The target was a BFN domain-containing protein from Granulicella, possibly a single domain of it, and the binder was a nanobody.

Target sequence: MTAEDIEVLKESVDRVLAIELVAGEQFFAEIVMVVDEPPTPDVFVLRVLREPDGVFVATSNTGESFLLADISRVARIPGVDYSSE

Starting nanobody: QVKLEESGGGLVQAGGSLRLSCAASGSTIIFHRMGWFRQAPGKEREFVADIKRDGITTYYADSVKGRFTIYRDNYKNTVYLQMNSLKPEDTAVYYCNAYRRRYFKYYWGQGTQVTVSS

Folding the sequences together gives this model.
């Protein structure tokens, strides 16, 4: 990931992002926690599906961990508010 | 300064129960997320459970689902972890965390030891 993508990830906790893995898989996920610290920087996410009305729905309440090194890119989703409160 | 303080850890027999507590001081803000992570010696830190500000929306690691229950009391600015049917593999230091979207800020506790004997 670029430095910009890492900042997007860190600013998107409690929000949904589009995620692309280095392995090529693409999905939407709610960002639960970002640990941007050595030796194994990672992110904890909850996978979600985009419904036809634009609402995101969790497929389960089980979270997943990904190493930041295994993520190729992240993207903000149009219409979602990423501002700080 | 925000400070998180865990309590309720200890030594317990397999099949037993413990309740962890984590109280936030130094702020009246209701955190957007509060949660628990754990770390055993020589292992990576592992997500355990997370709860949103609504006190209803919860997430669990697959390894604890059905045995652990996270809940929070926003009045006391405290998150709890009820741990039932404990197993030796649950032995770890348990860390509380809290997330505040204002300035995208995480806070971590110092941890509490949980030891489950067989």
């Amino acid at each position: 990931m670029t430095a910009e993508d890492i900042e997007v990830l860190k600013e998107s906790v409690d929000r949904v992002l589009a995620i692309e893995l280095v392995a090529g898989e693409q999905f939407f996920a709610e960002i639960v926690m970002v640990v941007d610290e050595p030796p194994t920087p990672d992110v904890f996410v909850l996978r979600v599906l985009r419904e036809p009305d634009g609402v995101f729905v969790a497929t389960s309440n089980t979270g997943e961990s990904f190493l930041l090194a295994d993520i190729s890119r992240v993207a903000r989703i149009p219409g979602v508010d990423y501002s700080s409160e | 300064q925000v400070k998180l303080e865990e309590s309720g850890g200890g030594l317990v027999q397999a099949g037993g129960s413990l309740r962890l507590s984590c109280a936030a001081s130094g702020s009246t803000i209701i955190f957007h997320r509060m949660g628990w992570f754990r770390q055993a010696p020589g292992k990576e830190r592992e997500f355990v459970a997370d709860i949103k500000r609504d006190g209803i929306t919860t997430y669990y690691a697959d390894s604890v689902k059905g045995r652990f229950t996270i809940y929070r009391d926003n009045y006391k600015n405290t998150v709890y972890l009820q741990m039932n049917s404990l197993k030796p593999e649950d032995t770890a230091v348990y860390y509380c965390n809290a997330y505040r979207r204002r300035y995208f800020k995480y806070y971590w506790g110092q941890g509490t030891q949980v030891t489950v004997s067989s």

The site combined hydrophobic strand residues (Val32, Met33, Phe44, Leu46) with the acidic Asp14 and Glu30, a helical stretch around Glu11, several loops and the tail ending at Glu85. Numbering is sequential along each chain and follows no antibody scheme. All structures and binding effects here were computed predictions, not measurements. Each mutation was made on the best design so far, called the reference.

## Round 1: Y106V

With Y106V in CDR3, the nanobody was predicted to grip the target better. Tyrosine had lain against the target's Val13 and Met33, whereas valine kept only Met33, and the binder's Trp108 lost its own Met33 contact. These losses did not explain the gain. The variant became the reference.

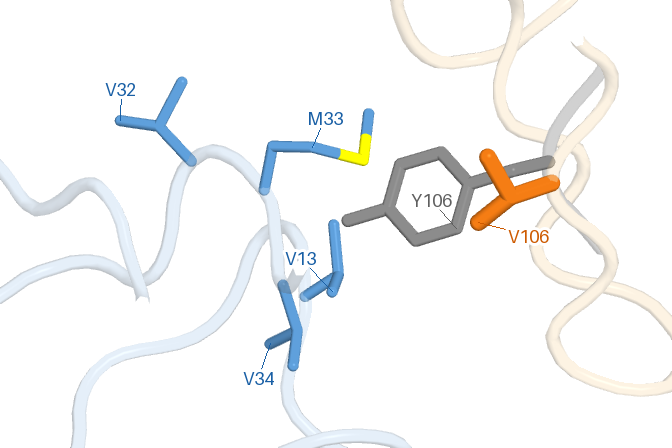
Y106V near target Val13 and Met33, with the old side chain gray, the new one orange and target residues blue. These views use one predicted model apiece and draw its polar contacts as dashes; the text follows the consensus of the predictions, so the two can differ.

## Round 2: F104S

Next to the reference, the CDR3 variant F104S was predicted to bind worse. The phenyl ring had rested against target Glu11, Ser83 and Ser84, while serine only grazed Glu11. The binder's Arg101 gained a salt bridge to target Asp14, apparently too little compensation.

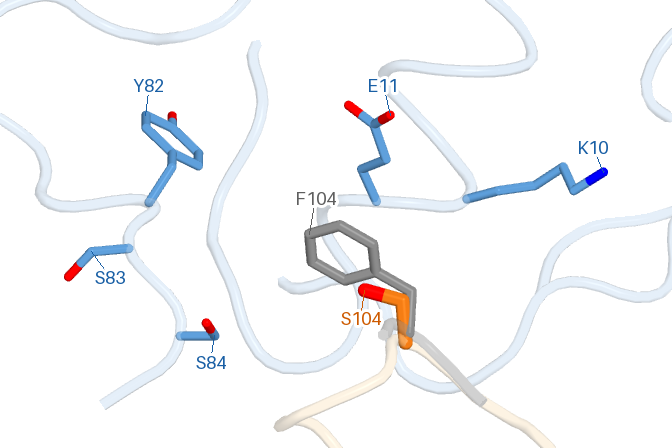
F104S beside target Glu11, Ser83 and Ser84.

## Round 3: Y99K

Modeling suggested that Y99K in CDR3 loosened binding greatly. Tyrosine had leaned on target Val13, a nonpolar contact that a charged lysine probably suited poorly. The variant could not be placed reliably, so its contacts were unknown.

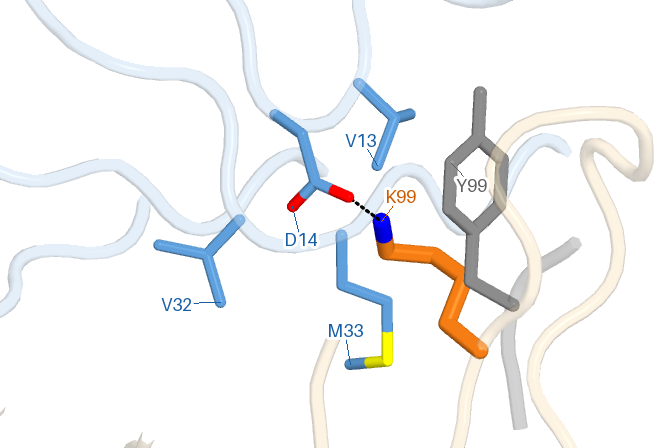
Y99K near target Val13, Asp14 and Met33.

## Round 4: K52Y

With K52Y in CDR2, the predicted grip was far worse. Lysine had formed a salt bridge with target Glu30, which neutral tyrosine could not reproduce. No dependable binding geometry emerged, and either lost charge or added bulk could have been responsible.

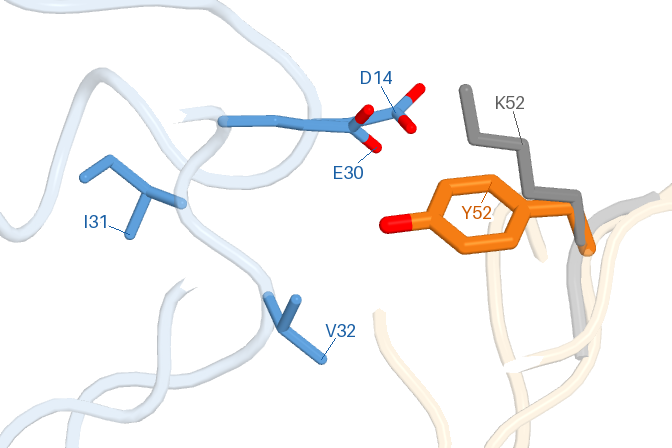
K52Y laid onto the earlier design's pose, near target Asp14 and Glu30.

## Round 5: R102Y

The CDR3 variant R102Y was predicted to bind about as well as the reference and was not kept. Arginine had only brushed target Ser84 and Glu85. Tyrosine settled against Glu85, and the binder's Arg45 gained a hydrogen bond to the backbone of target Thr40, without evident benefit.

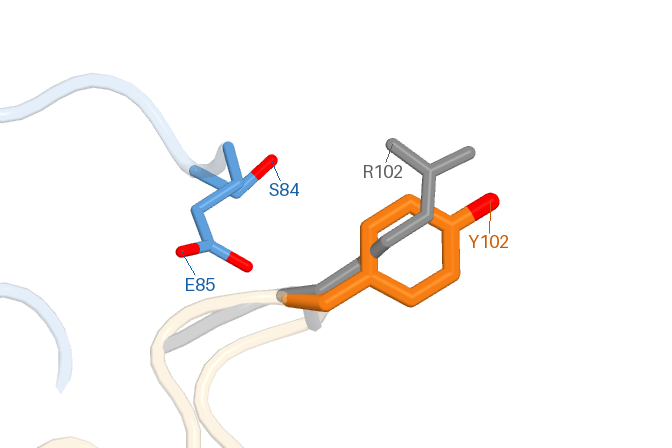
R102Y beside target Ser84 and Glu85.

## Round 6: H32R

The modeled complex suggested that H32R in CDR1 left binding essentially unchanged, so histidine stayed. It had hydrogen-bonded to target Glu85. Arginine bonded to that residue's backbone and paired with target Asp14, but also approached target Arg15, where repulsion may have offset the attraction.

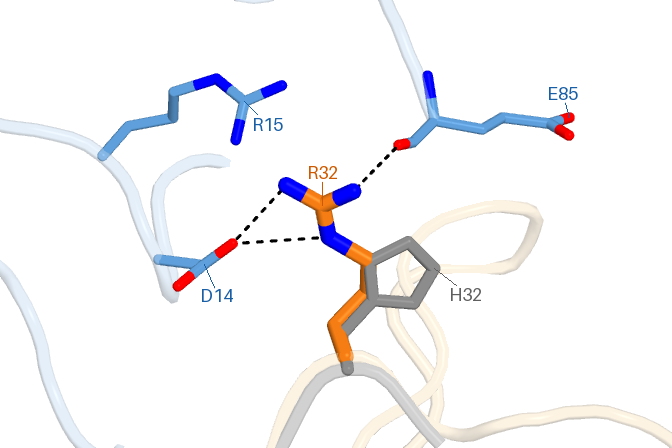
H32R with target Asp14, Arg15 and Glu85.

## Round 7: Y99D

With Y99D in CDR3, the nanobody was expected to hold the target far less well. The ring that had met target Val13 was gone, and the variant's placement was uncertain. Since both charges had now fared badly here, losing the aromatic surface seemed the likelier cause.

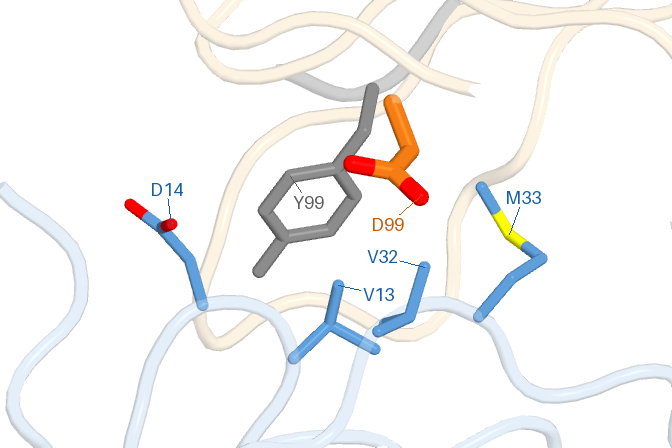
Y99D superimposed on the earlier design's pose, near target Val13 and Asp14.

## Round 8: F104I

Compared with the reference, F104I in CDR3 bound worse in the prediction. Isoleucine held on to target Glu11 but lost Ser83 and Ser84. Hydrophobicity alone seemed insufficient, and bridging helix and tail probably took a broad, flat ring.

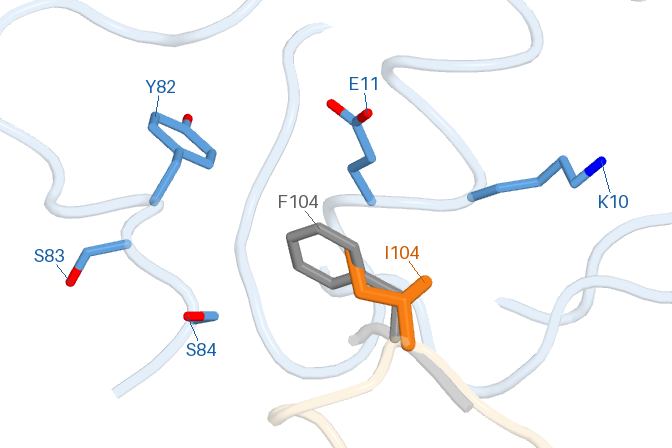
F104I alongside target Glu11, Ser83 and Ser84.

## Round 9: R33V

Modeling indicated that R33V in CDR1 weakened binding. Arginine had formed salt bridges with target Asp14 and Glu30 while lying against Val32. Valine retained only a contact with Asp14, presumably being too short and lacking the charge to serve this acidic patch. Framework hydrogen bonds to target Asn61 and Thr62 also disappeared.

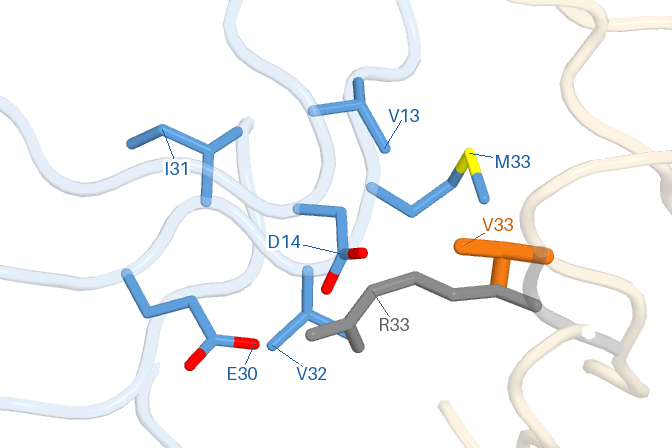
R33V near target Asp14, Glu30 and Val32.

## Round 10: R101I

With R101I in CDR3, the computed grip was much poorer. Arginine had hydrogen-bonded to the target backbone at Glu11, Val13, Tyr82 and Ser83, linking the helical region to the tail. Isoleucine's side chain had no donors to offer, and no trustworthy complex was obtained.

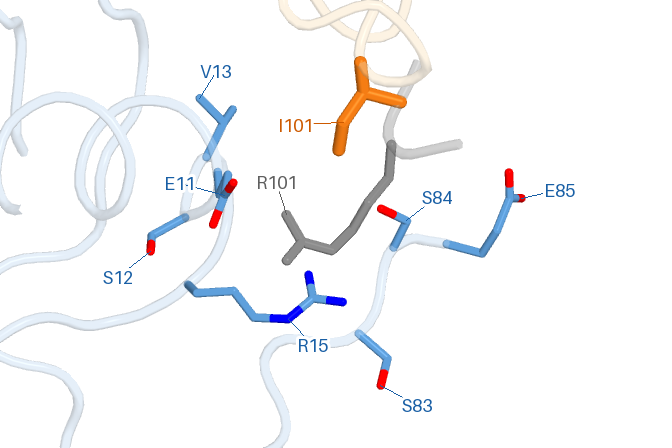
R101I among target Glu11, Val13, Arg15 and Ser83.

## Round 11: R101H

Next to the reference, R101H was also predicted to bind far worse. Histidine could donate hydrogen bonds, but probably lacked the reach to reproduce arginine's network with the target backbone. Its actual contacts remained unresolved.

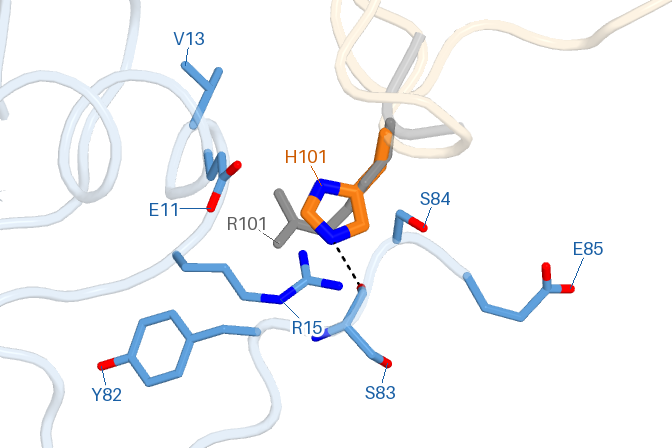
R101H with target Glu11, Val13, Tyr82 and Ser83.

## Round 12: Y103D

The modeled complex suggested that Y103D in CDR3 tightened binding. Tyrosine had scarcely reached target Ser84, and aspartate made no lasting contact, so the benefit was probably indirect. The binder's Tyr99 gained a hydrogen bond to the backbone of target Lys10, and its Arg101 gained a main-chain bond with target Glu85. The new reference carried Y106V and Y103D.

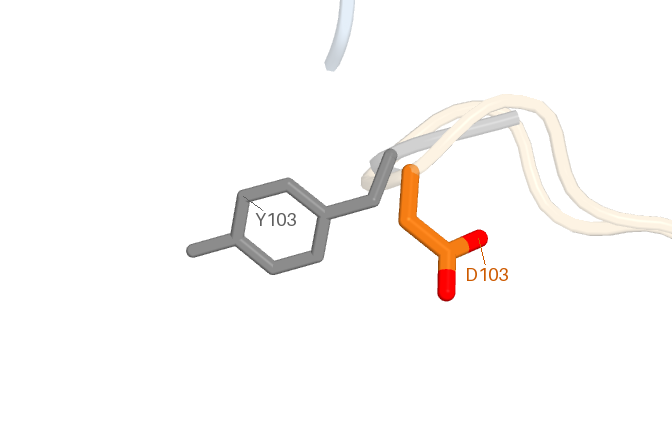
Y103D, with no target residue close enough to be drawn.

## Round 13: F104Y

With F104Y in CDR3, the nanobody was predicted to grip far worse. The ring still met target Glu11 and Ser84 but lost Ser83. The binder's Tyr99 and Arg101 lost their bonds to the target backbone at Lys10 and Glu11, respectively, and its Arg45 lost a salt bridge to target Asp42. The added hydroxyl may have displaced a closely fitted loop.

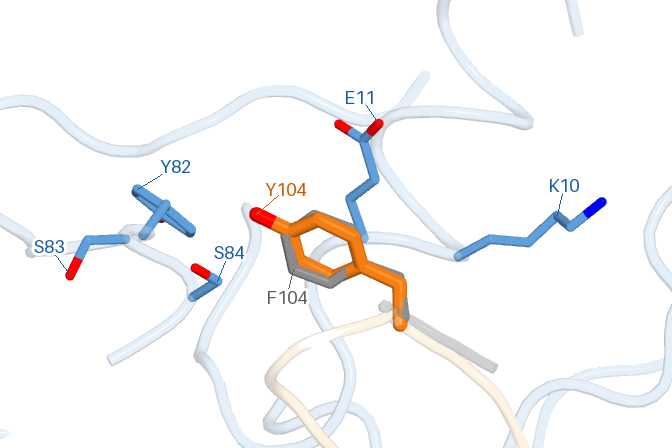
F104Y near target Lys10, Glu11, Ser83 and Ser84.

## Round 14: R101K

Against the reference, the CDR3 variant R101K bound far worse in the model. Lysine kept the charge and formed a salt bridge with target Asp14, but arginine's hydrogen bonds to the target backbone vanished. Taken with isoleucine and histidine, this pointed to a need for the guanidinium group itself.

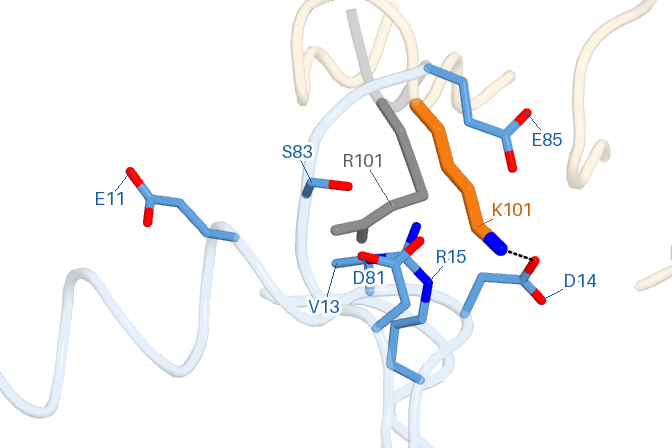
R101K beside target Asp14, Arg15 and Glu85.

## Round 15: Y59V

Modeling suggested that Y59V in CDR2 tightened binding greatly. Valine gave up tyrosine's hydrogen bond to target Glu30 but stayed against Leu46. The binder's Phe47 now reached target Val32, and its Tyr60 gained a main-chain hydrogen bond with target Gly63, as though the smaller residue let the surfaces close together. Y59V joined the reference.

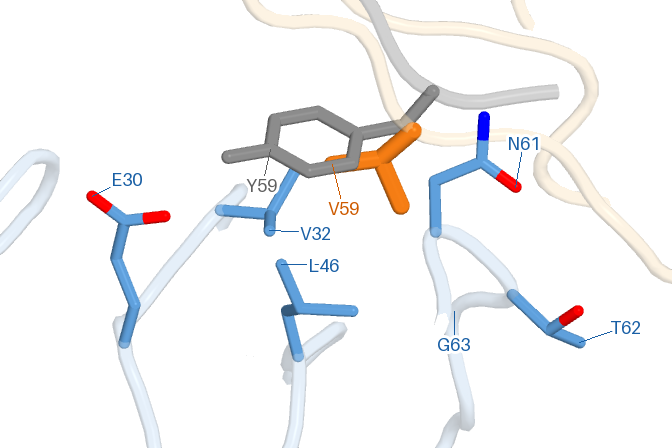
Y59V with target Glu30, Val32, Leu46 and Gly63.

## Round 16: R33S

With R33S in CDR1, the expected grip was far weaker. Serine lost the salt bridges to target Asp14 and Glu30 and only skimmed Val13, Val32 and Met33. The binder's Lys52 picked up Asp14, but as with valine, nothing appeared to replace arginine's combined reach and charge.

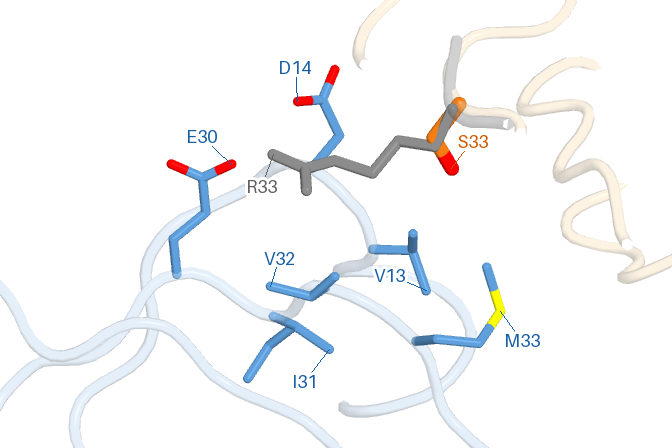
R33S near target Asp14, Glu30, Val32 and Met33.

## Round 17: H32S

The CDR1 variant H32S and the reference were predicted to bind about equally well. Serine exchanged histidine's hydrogen bond to target Glu85 for a contact with Asp14. Together with H32R, this suggested a tolerant position, and the reference stood.

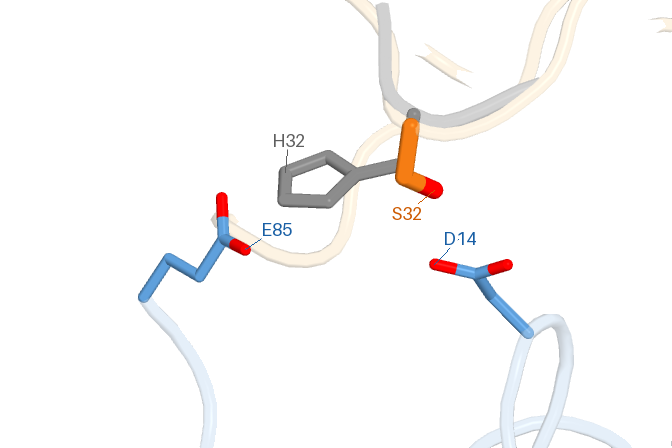
H32S beside target Asp14 and Glu85.

## Round 18: N97T

The modeled complex suggested that N97T in CDR3 made little difference to binding. Asparagine and threonine both sat against target Met33, so either small polar side chain seemed adequate. The mutation was not carried forward.

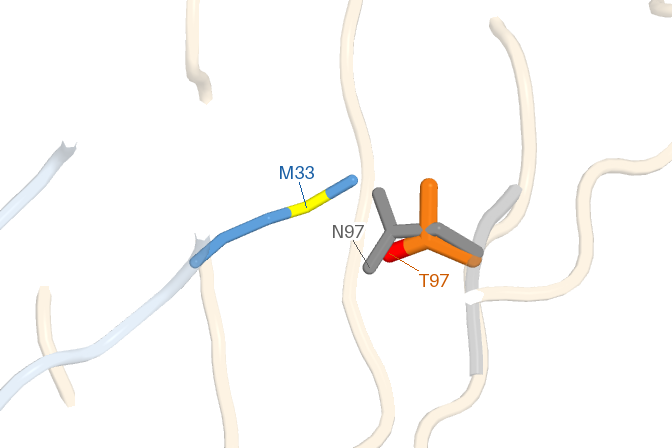
N97T next to target Met33.

## The resulting design

The best design combined Y59V, Y103D and Y106V. It was predicted to bind far better than the starting nanobody, with a confidently modeled interface.

Final sequence: QVKLEESGGGLVQAGGSLRLSCAASGSTIIFHRMGWFRQAPGKEREFVADIKRDGITTVYADSVKGRFTIYRDNYKNTVYLQMNSLKPEDTAVYYCNAYRRRDFKVYWGQGTQVTVSS

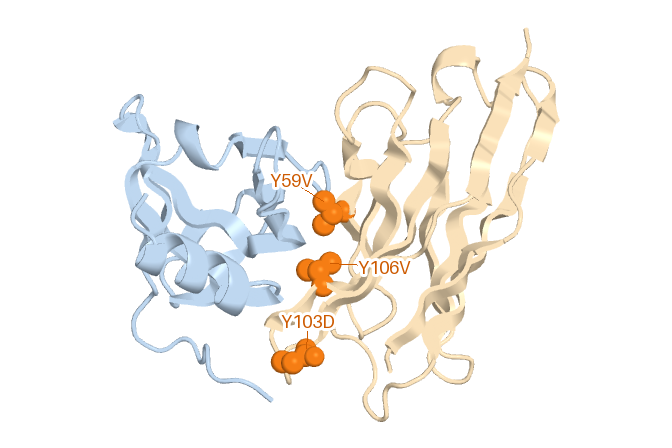
The final complex, with the target pale blue, the binder pale orange and the side chains changed from the start as orange spheres.

## What this target asked of a binder

The predictions favored hydrophobic binder residues over the target's strands: Phe37, Phe47, Val106 and Trp108 across Val32, Met33, Val35 and Phe44, and Val59 on Leu46. They also favored long basic side chains at the acidic patch, with the binder's Arg33 bridging target Asp14 and Glu30 and its Lys52 pairing with Glu30. In CDR3 they preferred Tyr99 against target Val13, Arg101 bonded to the target backbone, and Phe104 spanning helix and tail.

The changes to avoid, on these predictions, were shortening the binder's Arg33, putting tyrosine at 52, placing a charge at 99, or replacing Arg101 or Phe104, even conservatively. Binder positions 32, 97 and 102 tolerated what was tried. The predicted gains all came from exchanging tyrosines for smaller residues: aspartate at 103, outside the contact surface, and compact valines at 59 and 106, against the target's hydrophobic side chains.